Q: The target is ribosome-binding factor A from Clostridia: MKEKREKRLEKEFRKNIYELLTSKIKNPYITEMFAITAVTVTSDLETADVYVSVFSGSEEAKQRTFEAIASSAGEVRTLLSREMRIRTVPKLNFKKDESFAYGAKIDKIIDGFTYGEHNDDN

The starting nanobody is: EVQVVESGGGLVQPGGSLRLSCAASGFTFNSLLLAMAWYRQAPGNQHERVAIIYLDGRTNYPDSVKGRFTISRDNAKNTGYLQMNSLKSEDTAVYYCARLTFDPRDPEPYLYWGQGTQVTVSS

This is the structural model for those sequences.
């Protein structure tokens, strides 16, 4: 499998999954702000790990929002097939991206800055 | 084009207080603020983080300023603050505000900082 094609597909999944969850999925328990931070697809394209960060000051609300997002996996998969015109969409496994919850990733990024230098290529 | 501007620095005697401000502008403030931090740098030294406030409101300080410095923010004004009490000569430095933002539509963190504000603690 070509690395460039795989990375492009993962980026397209990430963007489309976010849009579907925010515009098409009608789940009242998705109450907190979230992002799809990464998608990794297995080489056989059978499964995709979809990493979600949920942002809230309430751990209960974060968990509720994550569970609601995860419970939408089947509906998201169906809509994703239509939106991307793909015959086979991998099974979506939603996973927590907790690097922002404990501040470790935040500390690494913010402490790495140098005046006049970029540590992040965007 | 987000801009960060620090202000509130100046000359103060030992034992005095200052309140620094960190104003963000640039007309795209719908991005999520993951963290805001204050750093300081004296000539010839590496920068040192003196305060951080995270999205959930938790704060952290190094021992050198703990109990004397307080970070806060006003999200409605896109402004953060550093209250500095019981100032010492070793607190003399240029103070920088760093803001780490996140766009959930295209999840890529952006780090912004200003040009700094000078704090001089001198008798």
């Amino acid at each position: 499998m070509k690395e460039k094609r795989e990375k492009r597909l993962e980026k397209e999944f990430r963007k489309n999954i976010y849009e579907l969850l925010t515009s098409k999925i009608k789940n009242p328990y998705i109450t907190e702000m979230f992002a799809i931070t990464a998608v990794t697809v297995t080489s056989d394209l059978e499964t995709a790990d979809v990493y979600v960060s949920v942002f809230s000051g309430s751990e209960e609300a974060k968990q509720r929002t994550f569970e609601a997002i995860a419970s939408s996996a089947g509906e998201v998969r169906t809509l994703l097939s239509r939106e991307m015109r793909i015959r086979t969409v991998p099974k979506l496994n939603f996973k927590k991206d907790e690097s922002f919850a404990y501040g470790a990733k935040i500390d690494k990024i913010i402490d790495g800055f140098t005046y006049g230098e970029h540590n992040d290529d965007n | 084009e987000v801009q960060v501007v620090e202000s509130g620095g100046g000359l103060v005697q030992p034992g005095g207080s200052l309140r620094l401000s960190c104003a963000a502008s640039g007309f795209t403030f719908n991005s999520l603020l993951l963290a805001m931090a204050w750093y300081r740098q004296a000539p010839g030294n590496q920068h040192e983080r003196v305060a951080i406030i995270y999205l959930d409101g938790r704060t952290n300080y190094p021992d050198s300023v703990k109990g004397r410095f307080t970070i806060s923010r006003d999200n409605a004004k896109n402004t953060g603050y550093l209250q500095m009490n019981s100032l010492k000569s070793e607190d003399t430095a240029v103070y920088y505000c760093a803001r780490l933002t996140f766009d959930p539509r295209d999840p890529e963190p952006y780090l912004y900082w200003g040009q700094g504000t000078q704090v001089t603690v001198s008798s």

A: All structures and changes in binding here are predictions, not measurements.

Q: With each chain numbered sequentially, does the binder mutation D106->L lose or gain affinity?

A: It is predicted to lose affinity. In the parent, D106 in CDR3 forms a salt bridge with target R14. Leucine has no charge to pair with arginine, which probably explains the loss, and the mutant has no reliable modelled pose.

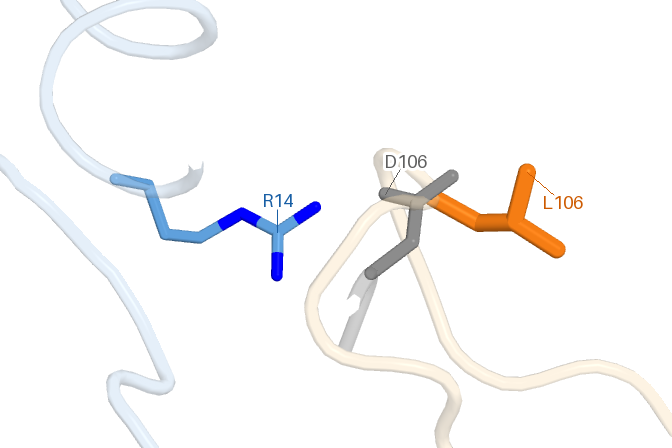
D106->L beside target R14, with the old side chain gray, the new one orange and target residues blue. Dashes in these pictures mark polar contacts in a single prediction; the text counts only contacts that most of the models share.

Q: True or false: the mutant with Y54->F and E108->Y binds less tightly than the parent.

A: True, as predicted. Y54 in CDR2 rests against target I106 and D107 and hydrogen-bonds to the latter, while E108 in CDR3 has no lasting contact. Phenylalanine lacks the hydroxyl for that bond, but the mutant cannot be placed with confidence, and either mutation could be responsible.

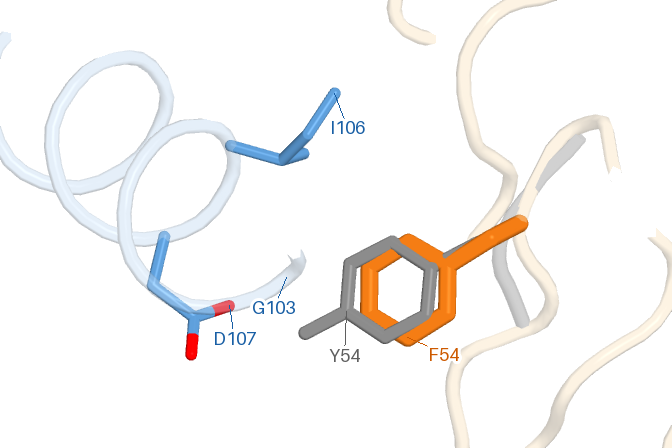
Y54->F with target G103, I106 and D107.

Q: Does E108->D with L111->I retain, exceed or fall short of the parent's binding?

A: It is expected to retain it, so the parent stays. In CDR3, position 108 still makes no steady contact, and I111 lies against target I110 and F113 just as leucine does. Both mutations preserve the side chain's character, and small gains and losses elsewhere seem to cancel.

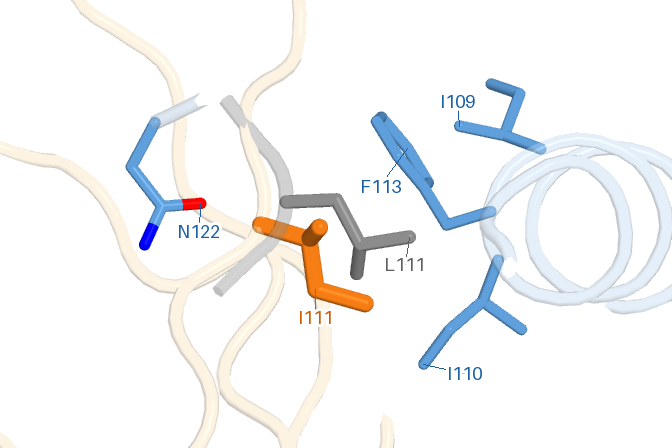
L111->I with target I109, I110 and F113.

Q: Would L100->T with P107->D be worth keeping?

A: No, predicted binding declines sharply. In the parent's CDR3, L100 meets I106 and I109 on a target helix, and P107 sits against target R14 and T37. The mutant has no dependable pose. Making both nonpolar side chains polar plausibly spoils that packing, though their effects cannot be separated.

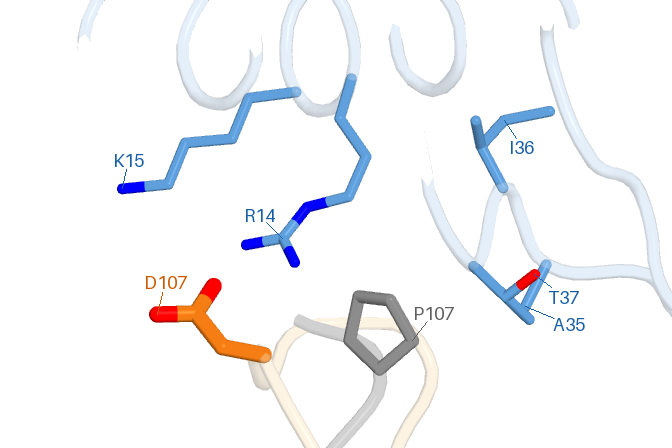
P107->D laid onto the parent's pose, with target R14, A35 and T37.

Q: Does the L100->F mutant hold the target more tightly?

A: Seemingly not; its modelled grip loosens, and no clear pose emerges. Phenylalanine keeps this binder position hydrophobic, so shape may be the problem: a large, rigid ring may not fit where leucine meets target I106 and I109.

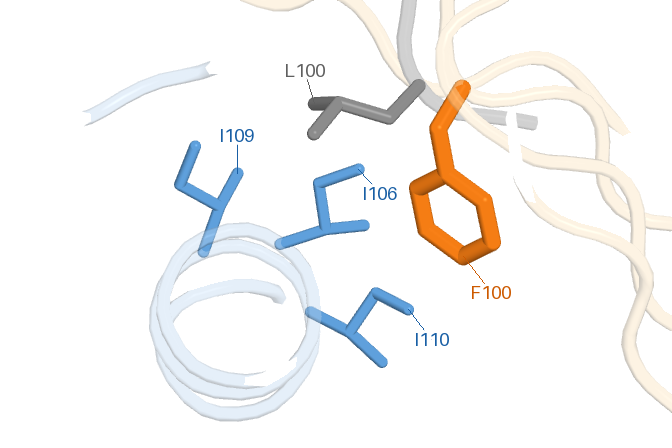
L100->F with target I106, I109 and I110.

Q: Is F102->L with Y110->G enhancing, neutral or detrimental for affinity?

A: Enhancing, by prediction, and this mutant becomes the parent. In CDR3, F102 touches target A35, F55 and F100; leucine keeps the aromatic partners and gives up A35. Binder P107 now meets target A35 and leaves R14, while binder P109 loses target I109. Binder position 110 has no stable contact before or after. A smaller side chain at 102 or a flexible glycine at 110 might let the loop settle better, but neither is tested alone.

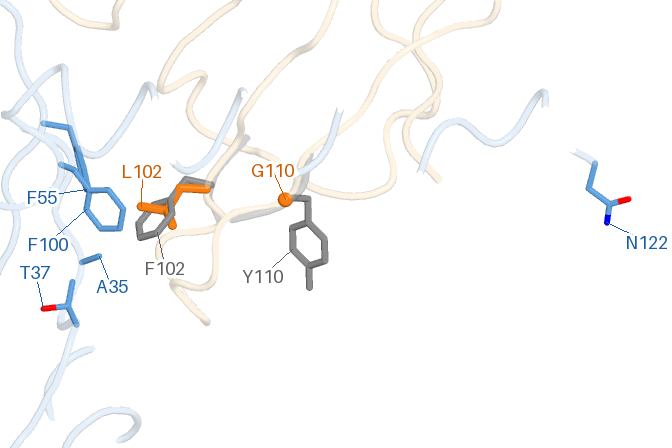
F102->L and Y110->G with target A35, T37, F55 and F100.

Q: Does R105->W lose or gain affinity relative to this new parent?

A: It loses computed affinity. R105 in CDR3 leans on target Y18. Tryptophan keeps that contact, adds target R14 and K15, and makes a backbone hydrogen bond to R14. However, binder L102 loses target F55 and F100, and binder L34 loses target I106. The local gain apparently comes at the expense of more valuable hydrophobic packing.

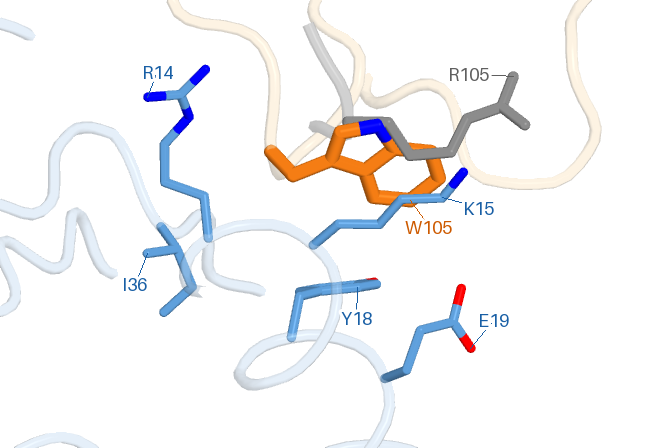
R105->W with target R14, K15 and Y18, the parent laid onto the mutant's pose.

Q: True or false: P104->E with P107->R weakens binding.

A: True, and the predicted loss is large. In the parent's CDR3, P104 nestles against target Y18 and M33, and P107 against A35 and T37 on a target strand. The mutant's placement is uncertain. Long, charged side chains probably suit this largely nonpolar surface poorly, and removing prolines may also slacken the loop.

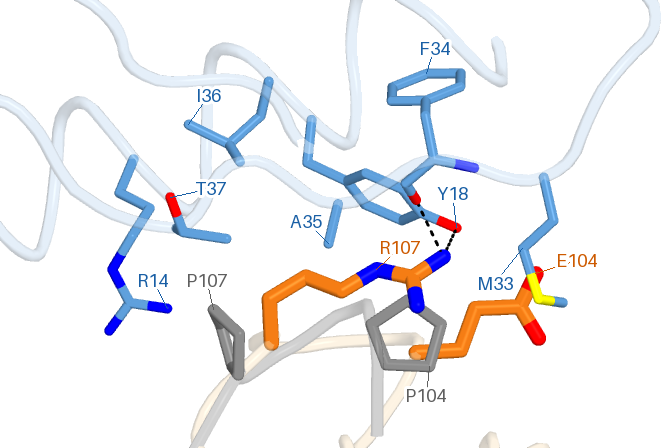
P104->E and P107->R with target Y18, M33, A35 and T37.

Q: Does L32->V with L111->I match, exceed or fall short of the parent?

A: It exceeds the parent's predicted binding, and both mutations carry forward. V32 in CDR1 keeps leucine's contacts with target M33 and F55. Binder I111 keeps target I110 and F113 and adds H118. Elsewhere, binder L100 gains target F113, while binder A98 loses target I110. L111->I changes little when paired with E108->D, which hints at a role for valine, but that comparison involves a different parent.

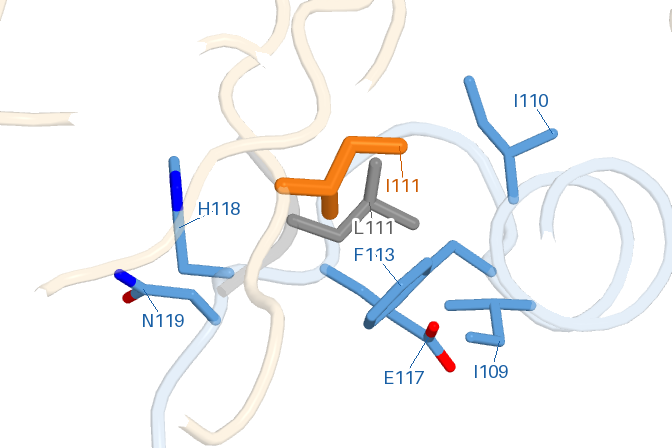
L111->I with target I110, F113 and H118.

Q: Would it pay to adopt P107->Q along with the reversal I111->L?

A: No, computed binding falls steeply. Glutamine gives up proline's packing against target A35 and T37 and only grazes R14. Binder L111 still meets target I110 and F113 but loses H118, and binder L100 loses target I110 and F113. Since earlier parents tolerate leucine at 111, the missing proline is the likelier cause, though it is not isolated.

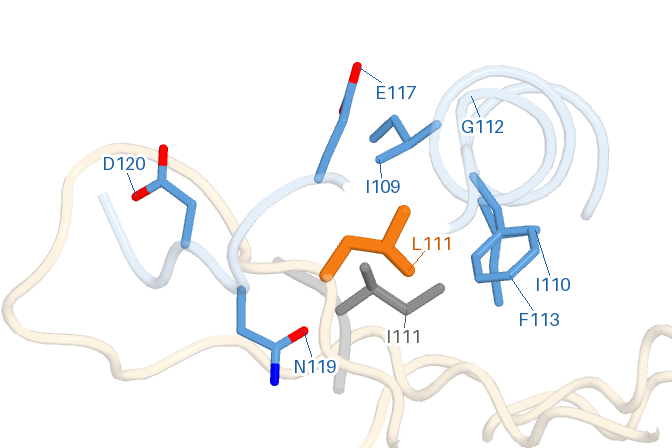
I111->L with target I109, I110 and F113.

Q: Does V32->L with I52->V give a tighter hold?

A: Seemingly not; the modelled hold is far looser. Binder L32 touches target M33 and F55, as valine does. I52 in CDR2 only brushes target D107 and I110, and V52 brushes just I110. In the binder's framework, H47 loses target Y115 and W113 loses a hydrogen bond to the backbone of target T114. The small changes at the mutated sites do not explain so large a drop.

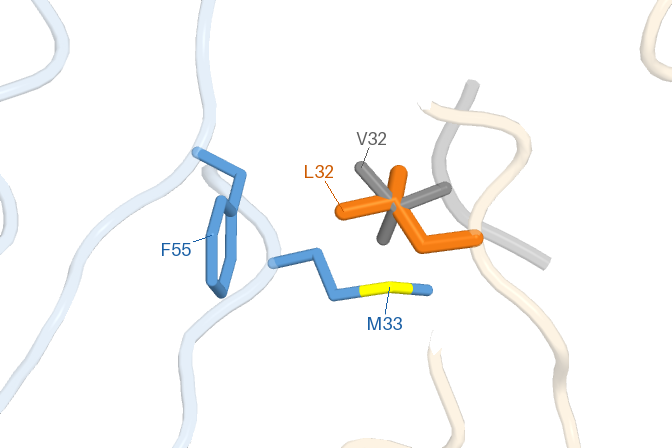
V32->L with target M33 and F55.

Q: How would you classify S31->L: enhancing, neutral or detrimental?

A: Enhancing, according to the prediction, so this becomes the parent. Serine and leucine at this CDR1 position both make only glancing contact with target M33. Elsewhere, binder R49 gains packing against target D107, and binder I111 loses target H118. Leucine may be a better neighbour for the nonpolar methionine, but the contacts offer no clear explanation.

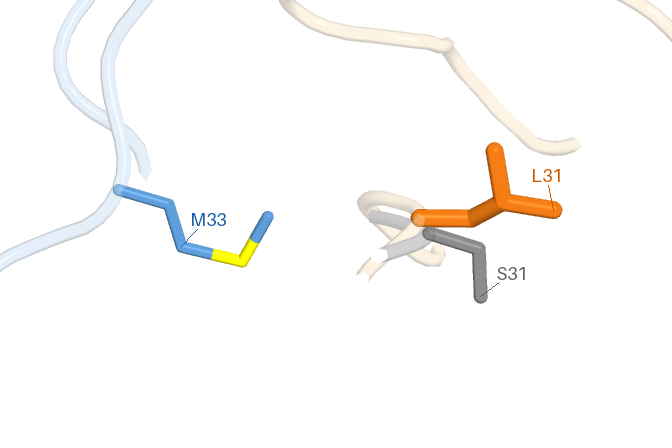
S31->L beside target M33.

Q: Is affinity lost or gained with R105->K and D106->E?

A: Neither, as computed, and the parent stays. Binder K105 keeps target Y18 and adds a salt bridge to E19 and a backbone hydrogen bond to R14. Binder E106 keeps the bridge to target R14 and adds K15, while binder P107 trades target A35 for R14. Preserving the charges seems tolerated, but extra salt bridges may bring little when water competes for them.

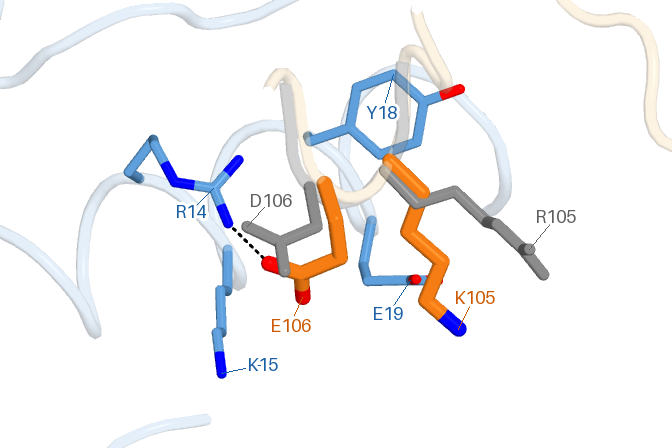
R105->K and D106->E with target R14, K15, Y18 and E19.

Q: True or false: on the current parent, D106->L weakens binding.

A: True, it is again predicted to bind less tightly. The salt bridge to target R14 gives way to a faint touch, and binder P107 loses target A35. Together with the tolerance of glutamate, this suggests that the negative charge is what matters here.

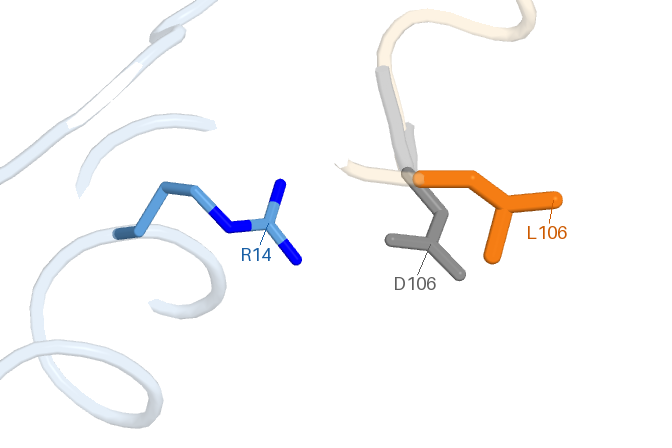
D106->L beside target R14.

Q: Does R105->I with P107->E retain, exceed or fall short of the parent's binding?

A: It is predicted to fall far short. In the parent, R105 lies against target Y18 and P107 against target A35 and T37; the mutant has no trustworthy pose. The result fits a need for proline's compact ring against that strand, although isoleucine at 105 may contribute.

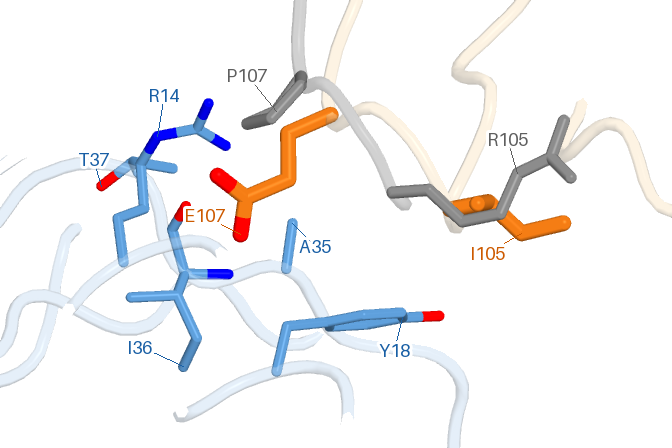
R105->I and P107->E laid onto the parent's pose, with target R14, Y18, A35 and T37.

Q: Which design is best overall?

A: The one carrying S31->L, L32->V, F102->L, Y110->G and L111->I, which is predicted to bind far better than the start: EVQVVESGGGLVQPGGSLRLSCAASGFTFNLVLLAMAWYRQAPGNQHERVAIIYLDGRTNYPDSVKGRFTISRDNAKNTGYLQMNSLKSEDTAVYYCARLTLDPRDPEPGIYWGQGTQVTVSS

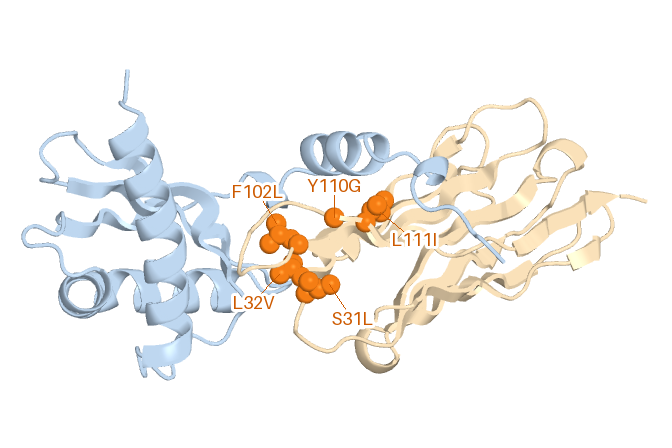
The final complex, with the target pale blue, the binder pale orange and side chains that differ from the start as orange spheres.

Q: What does this target want from a binder?

A: The predictions favor medium-sized aliphatic side chains on its hydrophobic surfaces. Binder V32, L34, L55 and L102 gather around target F55, with target M33 and F100 alongside, and leucine is preferred to serine at binder position 31. Binder L100 covers target I106, I109, I110 and F113, and binder I111 also meets F113. In CDR3, P104 and P107 fit against target Y18, M33, A35 and T37.

Polar contacts complete the modelled interface. An acidic residue at binder position 106 pairs with target R14, while binder Y39, R49 and Y54 engage the acidic patch of target D107 and D111. The binder's framework residues H47, Y96 and W113 surround target Y115.

The predictions argue against losing the charge at binder position 106 or placing a bulky aromatic at 100 or 105. They also favor leaving binder I52, Y54, P104 and especially P107 alone, though that evidence comes from paired mutations: every mutant with a polar or charged residue at 107 fares far worse. Preserving the hydrophobic packing appears to matter more than adding contacts around it.